Researcher: Which surface does the binder cover on our target, a SET domain-containing protein from the Terrabacteria group?

The target sequence is MRIIYIKDTGKYGRGIYAACDIKKGEFIEEAPLIVIPKDEWKQMRKSILSNYVFQWGEHKAIALGYGSLYNHSYTPNARYHTNVDNCTILFYAFSDIKTGDEITVNYNGDPYDNSPLWFDVID

The starting binder, a helical minibinder, is QRELTPDEALLLNAERKLERGFTVSEATLELQADVAYYILYGRNPSPEEKERMVRKAREGLEASQ

Here is the predicted structure of the unmutated complex.
């Protein structure tokens, strides 16, 4: 049964939304990764992929499923953790999420990390 | 509406993974324990707390079969 869905708002692009209420601490998704070796990343870092990659040790990774499509917030309602053994990223509710809410993560990983992102998010 | 305890969250999360066709290994339970505990309590569990949480979740999964 699906608990999340993609919604394209046109003006602000695509986001991931809750299809039901999700409680704080609840598992949302385990997204498998495509790992991009650091040497290959050097050749593609000025591409659109820069907006979608996660850190994976010295490498980068693109998350499948909905994993690379969650939008950033400094007040996120979700967070992610790497699962090295499975080569996946896990997403969990960081606060209660209501049906219809957008699900957001802090791209710094830690929900409390207010560091500027490596790309500009002045808006 | 009452917040989940880490024990409740761990079992719920493991059950949801099984329902969605994923497997739940010992390593997965350990990772989920660390994550759930941190989200709910704001600190990492001790090794002893994590072992207790994982054992309880494993017992809960077996009981529901």
């Amino acid at each position: 049964m699906r608990i999340i869905y993609i919604k394209d708002t046109g003006k602000y692009g695509r986001g991931i939304y809750a299809a039901c209420d999700i409680k704080k601490g609840e598992f949302i998704e385990e997204a498998p990764l495509i790992v991009i070796p650091k040497d290959e990343w050097k050749q593609m870092r000025k591409s659109i992929l820069s907006n979608y990659v996660f850190q994976w040790g010295e490498h980068k990774a693109i998350a499948l499923g909905y994993g690379s499509l969650y939008n950033h917030s400094y007040t996120p309602n979700a967070r992610y953790h790497t699962n090295v053994d499975n080569c996946t990223i896990l997403f969990y509710a960081f606060s209660d999420i209501k049906t219809g809410d957008e699900i957001t993560v802090n791209y710094n990983g830690d929900p409390y990390d207010n560091s500027p992102l490596w790309f500009d998010v002045i808006d | 509406q009452r917040e989940l305890t880490p024990d409740e969250a761990l079992l719920l999360n493991a059950e949801r993974k099984l329902e969605r066709g994923f497997t739940v290994s010992e390593a997965t339970l350990e990772l989920q324990a660390d994550v759930a505990y941190y989200i709910l309590y704001g600190r990492n569990p001790s090794p002893e707390e994590k072992e207790r949480m994982v054992r309880k979740a494993r017992e809960g999964l077996e009981a529901s079969q």

Modeller: The site spans several strands and their neighbouring loops, mixing aromatic and charged side chains. All structures and effects here are computed predictions, not measurements. The starting binder has no reliable placement, so its contacts are unknown.

Researcher: Take N13I, R16H, K17S and R20L, all in the binder's first helix.

Modeller: These polar residues have no known partners, and replacing them is predicted to weaken binding. The mutant also lacks a dependable placement, so contacts offer no explanation.

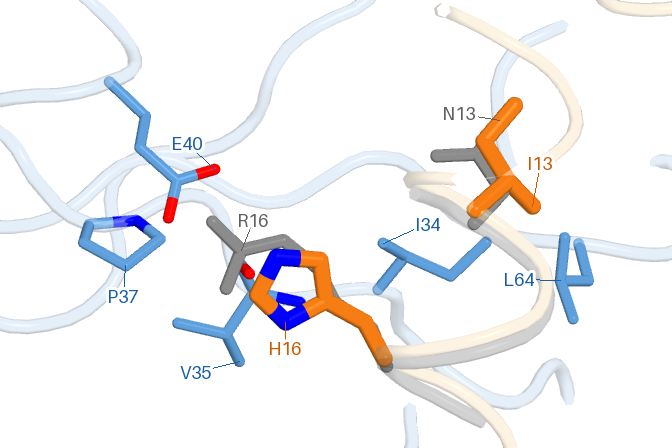
N13I and R16H near target I34, V35, P37 and E40, with the old binder overlaid on the new pose, old side chains gray, new ones orange and target residues blue. Only one of the repeated predictions is pictured each time, with dashes for its possible hydrogen bonds; only those that persist from model to model count as bonds in the text.

Researcher: What about L12V and N13S in that helix, F22H in the following loop and L31M in the second helix?

Modeller: None has an assigned contact. The modelled interface deteriorates, and the binder's position remains uncertain.

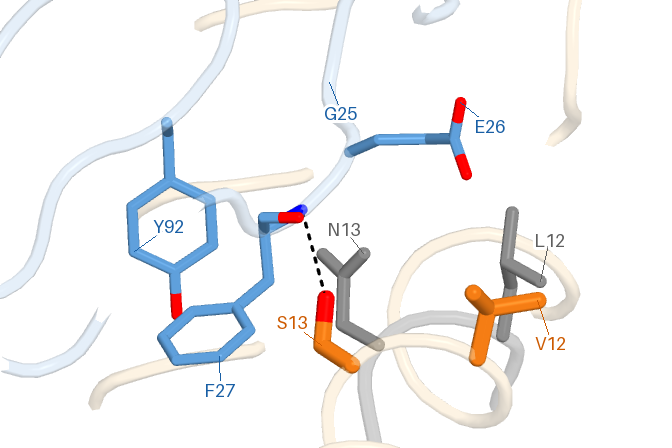
N13S and L12V with target G25, E26, F27 and Y92.

Researcher: And K17L, F22Y, A27S and Q32M, the last two in the second helix?

Modeller: Their original contacts are unknown too. Expected affinity is about the same, with no trustworthy pose, so we keep the starting sequence.

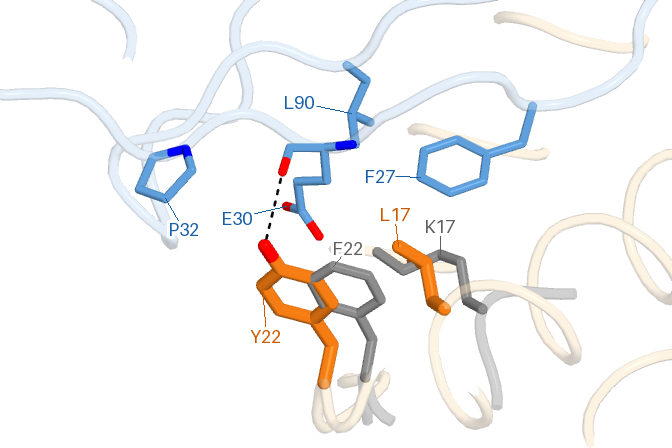
K17L and F22Y with target F27, E30, P32 and L90.

Researcher: Suppose we pair L12F with I39V, late in the second helix.

Modeller: Enlarging one hydrophobic residue and trimming another, neither with known partners, is predicted to destabilize the complex. No firm contacts emerge to say why.

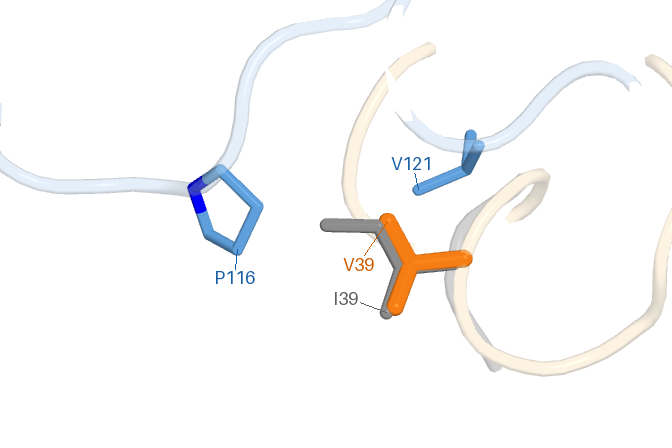
I39V near target P116 and V121, with the old binder overlaid on the new pose.

Researcher: How about E3D and L4Q in the opening loop, plus L12I and Q32L?

Modeller: I can't assign partners to the originals. The set is expected to reduce affinity, and docking stays unresolved.

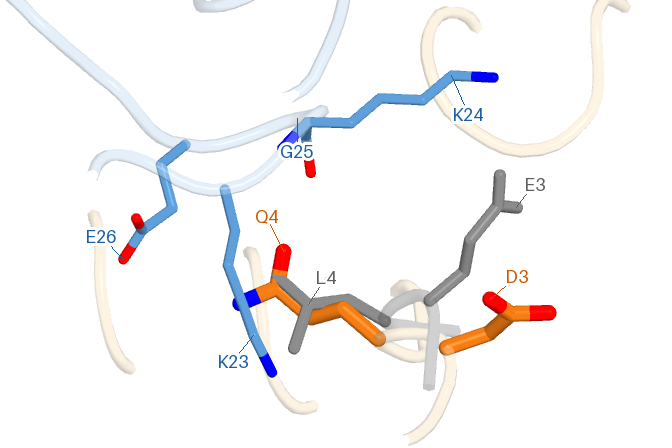
L4Q and E3D with target K23, K24, G25 and E26.

Researcher: What do L4Y and N13R do?

Modeller: Both put larger side chains at positions without established contacts. The prediction is weaker binding, again without a credible pose to interpret.

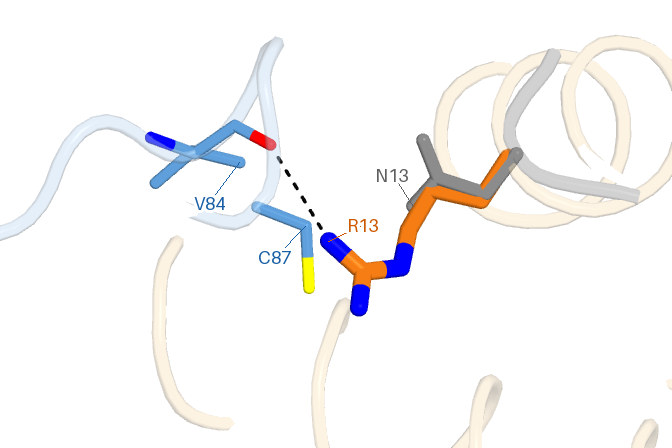
N13R near target V84 and C87, with the old binder overlaid on the new pose.

Researcher: Consider K17S with V35I, Y38W and L40P in the second helix.

Modeller: With no known contacts to compare against, the modelled interface is essentially unchanged. Proline often disrupts helices, but a binder this poorly placed may not reveal the cost.

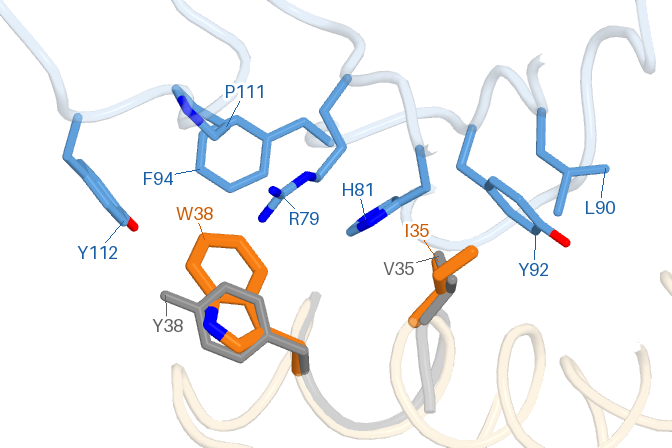
Y38W and V35I with target R79, H81, Y92, F94 and Y112.

Researcher: What if we apply R2S, R16L, R20L and T28P?

Modeller: That removes three arginines and puts proline in the second helix, all at positions of unknown role. It is predicted to destabilize the complex, and the uncertain placement leaves the cause open.

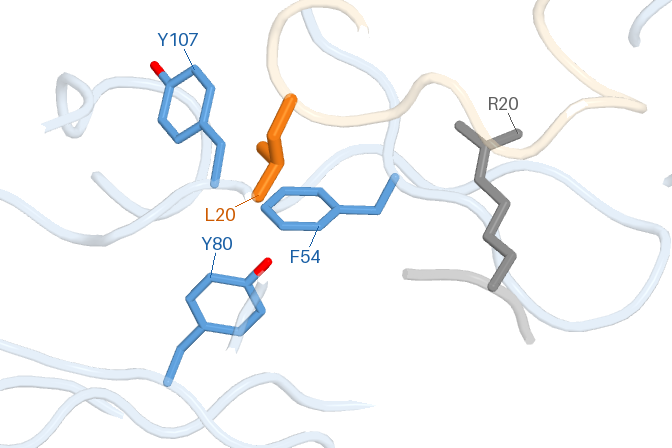
R20L near target F54, Y80 and Y107, with the old binder overlaid on the new pose.

Researcher: And Q32L with S64Q, in the third helix?

Modeller: Neither original has a defined partner. Expected affinity falls, with no reliable contacts to account for it. The starting sequence is still the best design so far.

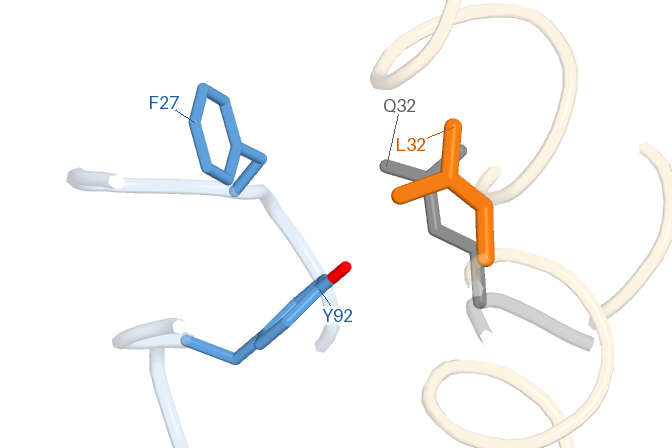
Q32L with target F27 and Y92.

Researcher: What about K17L together with F22W?

Modeller: The lysine and phenylalanine have no assignable contacts. This pair is predicted to strengthen binding, and both changes carry forward. The binder now takes a defined position: its L17 rests against target F27 and E30, while its W22 lies across target E30, P32, N86 and T88. Leucine plausibly suits the aromatic F27, and tryptophan offers a broad ring to cover the adjoining surface. The earlier mutant containing K17L and F22Y made no headway, which hints that tryptophan matters, but neither change is isolated.

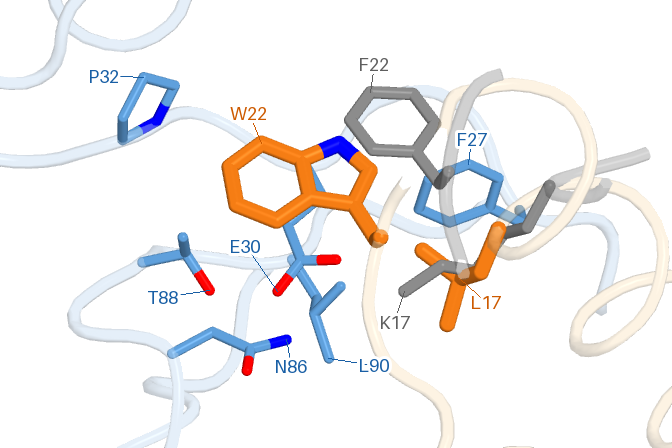
K17L and F22W with target F27, E30, P32, N86 and T88.

Researcher: From there, what do Q32M and L40F do?

Modeller: Binder Q32 only grazes target Y92, and binder L40 leans on target K24. The modelled interface deteriorates. M32 merely brushes target L90 and Y92, while F40 reaches target K24 and G25. Elsewhere, binder T23 gains a hydrogen bond to target N86, and binder Y38 engages target D110 and Y112. These added contacts don't explain the decline, and the pair is set aside.

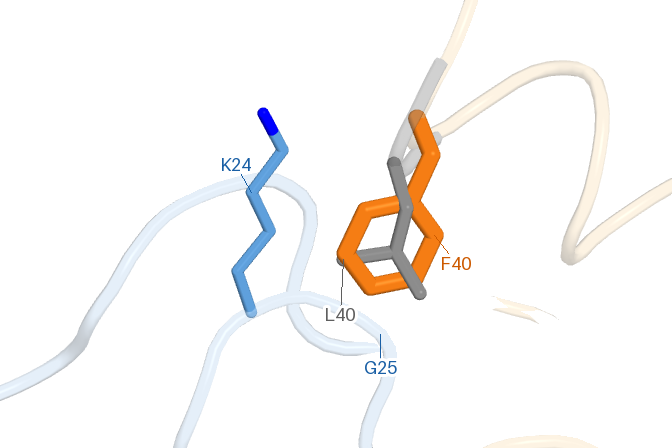
L40F with target K24 and G25.

Researcher: Now take E15Q, L31D, Q32M and L40F together.

Modeller: Binder E15, in the first helix, has no lasting partner, and binder L31 sits against target N83 and L90; Q32 and L40 are as just described. The combination is expected to enhance affinity greatly, and all four changes are kept. D31 contacts target H81, M32 now meets target F27, and F40 covers target K24 and G25, while Q15 still has no steady partner. Binder R16 gives up a salt bridge to target E26 and gains hydrogen bonds to the backbone of target F27 and I28.

Since Q32M and L40F fare worse by themselves, the turnaround requires E15Q, L31D or both. Perhaps a small, polar aspartate beside the target's histidine lets the helices settle differently.

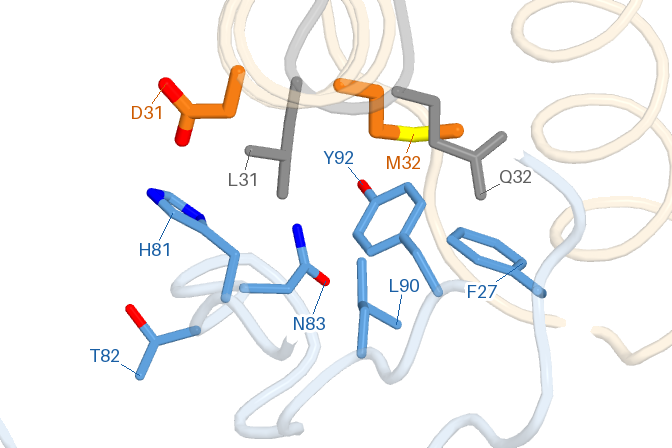
L31D and Q32M with target F27, H81, N83, L90 and Y92.

Researcher: What happens with R2E and R16N?

Modeller: Binder R2 makes a backbone hydrogen bond to target K23. Binder R16 bonds to the backbone of target F27 and I28, lies against F27 and E30, and forms a salt bridge with E30. A large loss of affinity is expected. E2 retains the backbone bond, but N16 keeps only the F27 contact. Binder R20 also loses its salt bridge to target E30, and binder M32 leaves target F27. Asparagine probably lacks the reach and charge needed, though R2E may contribute.

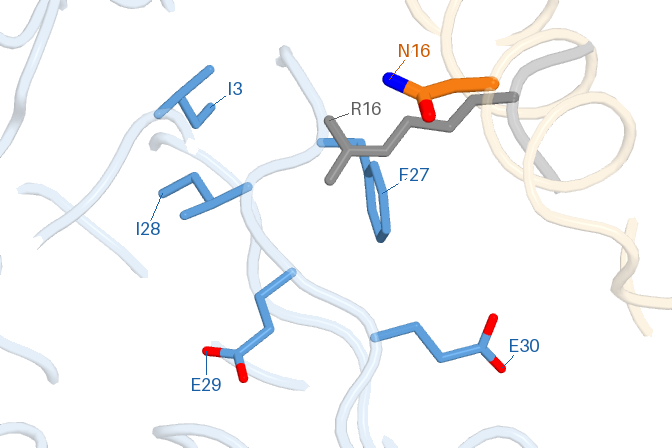
R16N with target F27, I28, E29 and E30.

Researcher: And A27S by itself?

Modeller: Binder A27, early in the second helix, has no consistent contact. The change is predicted to stabilize the complex and joins the best design so far. S27 makes a hydrogen bond to target D85, so the likely benefit is a small hydroxyl donor within reach of a carboxylate. Binder L17 also regains contact with target E30, and binder L4 replaces L12 against target E26.

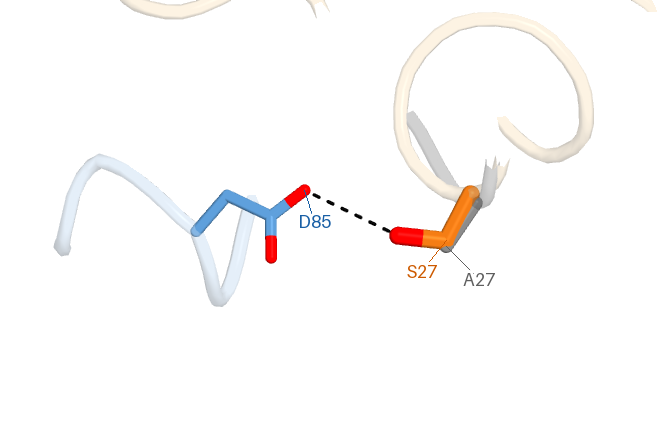
A27S with target D85.

Researcher: How does L17A with Y38F fare?

Modeller: Binder L17 touches target F27 and E30. Binder Y38 hydrogen-bonds to target D110 and nestles against D110 and Y112. The modelled interface deteriorates sharply. A17 makes no lasting contact, and F38 meets target R79 and Y112 but loses D110. Binder R16 also loses its hold on target F27. Both the leucine's bulk and the tyrosine's hydroxyl could matter, and this mutant can't separate them.

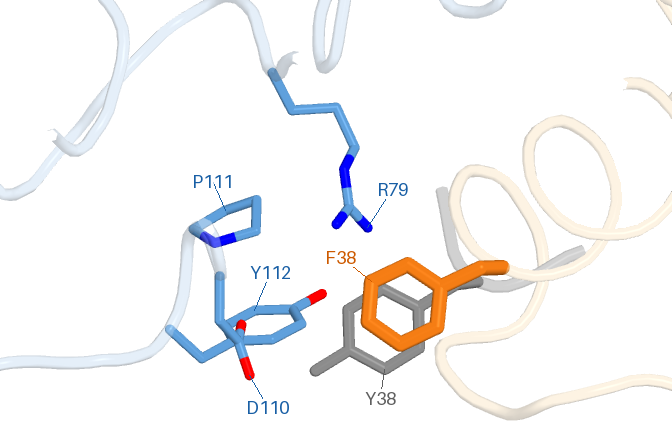
Y38F with target R79, D110, P111 and Y112.

Researcher: What about I39L alone?

Modeller: Binder I39 fits among target K24, G25, R79, Y92 and F94. Predicted binding weakens. Leucine keeps those contacts except R79. The two side chains are the same size, so isoleucine's branching close to the backbone probably fits this spot better.

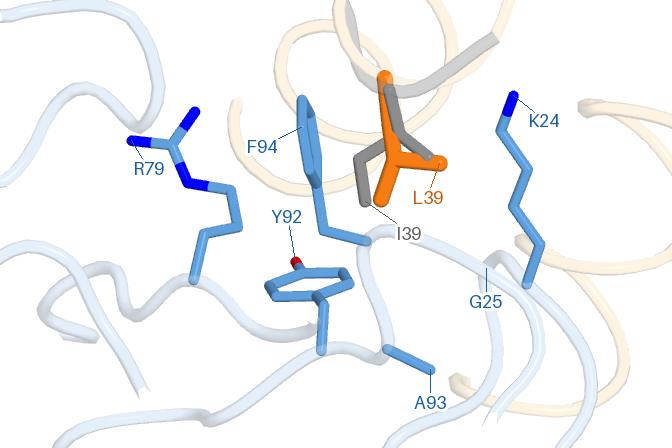
I39L with target K24, G25, R79, Y92 and F94.

Researcher: And M32T?

Modeller: Binder M32 lies against target F27. The swap is predicted to destabilize the complex severely, and the binder no longer has a reliable placement. Threonine may be too short to reach the ring, and it is less comfortable in a helix.

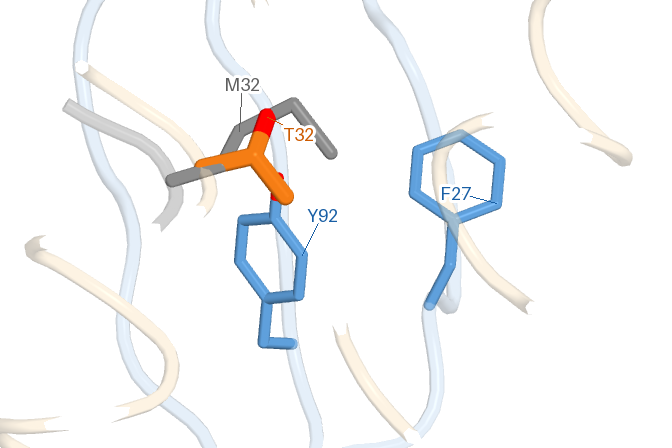
M32T with target F27 and Y92.

Researcher: Suppose we combine L4N and R16L.

Modeller: Binder L4 contacts target K23 and E26, and binder R16 has its backbone bonds and salt bridge along target F27, I28 and E30. This is expected to reduce affinity substantially. N4 instead hydrogen-bonds to the backbone of target K24, and binder E3 loses its salt bridge to that lysine. L16 retains only target F27, just as N16 does. That repetition suggests arginine's polar tip matters, although neither mutant changes it alone.

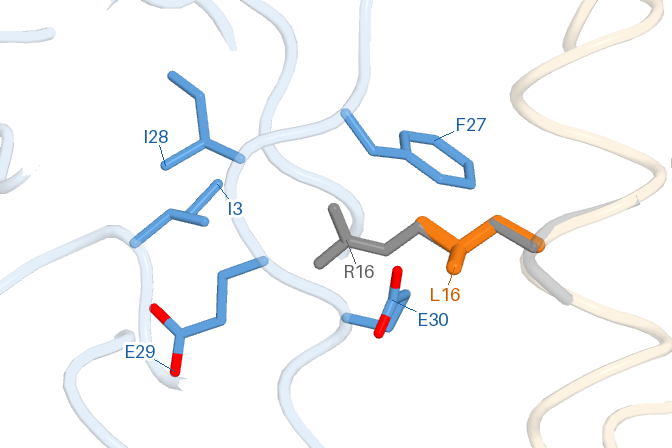
R16L with target F27, I28, E29 and E30.

Researcher: What about M32R with F40W?

Modeller: Binder M32 touches target F27, and binder F40 covers target K24 and G25. Binding is predicted to weaken markedly, and the pose becomes uncertain. A charge beside the target's aromatic ring or an oversized ring by its loop could be responsible, but there are no dependable contacts to decide it.

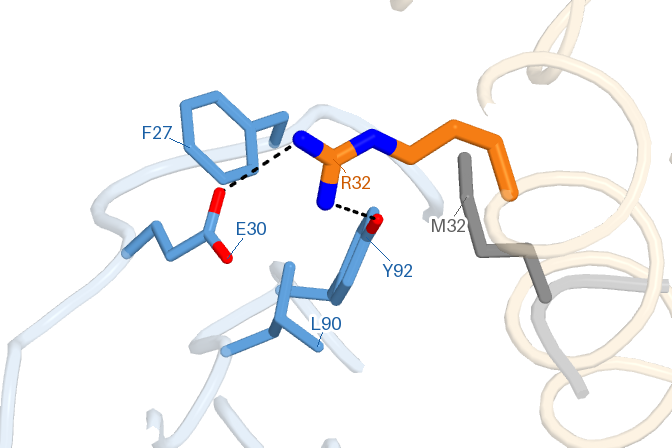
M32R and the nearby target residues F27, E30, L90 and Y92.

Researcher: Which design is best overall?

Modeller: The one carrying E15Q, K17L, F22W, A27S, L31D, Q32M and L40F. Its modelled interface is confidently placed and greatly improved over the start.

Its sequence is QRELTPDEALLLNAQRLLERGWTVSESTLEDMADVAYYIFYGRNPSPEEKERMVRKAREGLEASQ

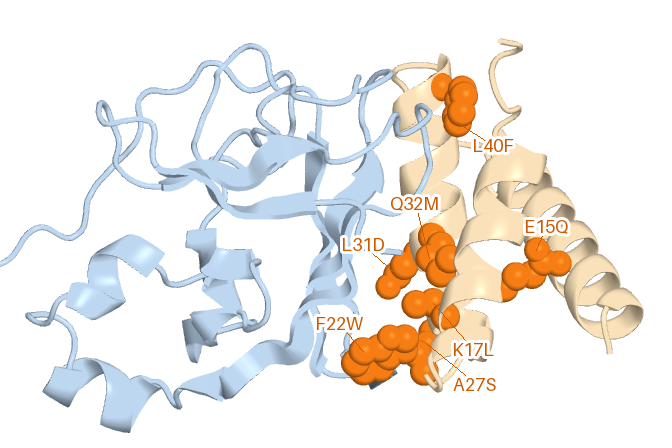
The whole final complex, with the target pale blue, the binder pale orange and side chains that differ from the start as orange spheres.

Researcher: So what does this target want from a binder?

Modeller: Around target F27 and E30, the predictions favor binder leucine at 17 and methionine at 32 for nonpolar contact, and arginines at 16 and 20 for salt bridges. Binder N13 and R16 add hydrogen bonds to the target backbone there, and tryptophan at 22 covers the surface toward target N86 and T88.

Target D85 suits small hydroxyl donors, supplied by binder S25, S27 and T28. Further along the second helix, the favored binder residues are aspartate at 31 by target H81, isoleucine at 39 against target Y92 and F94, tyrosine at 38 for target D110, and phenylalanine at 40 by target K24 and G25.

Single changes support serine at 27, isoleucine over leucine at 39 and methionine over threonine at 32; the other preferences rest on combined changes or modelled contacts. The predictions also argue against losing the arginine at 16, trimming 17 while removing the hydroxyl at 38, and pairing a charge at 32 with a larger ring at 40.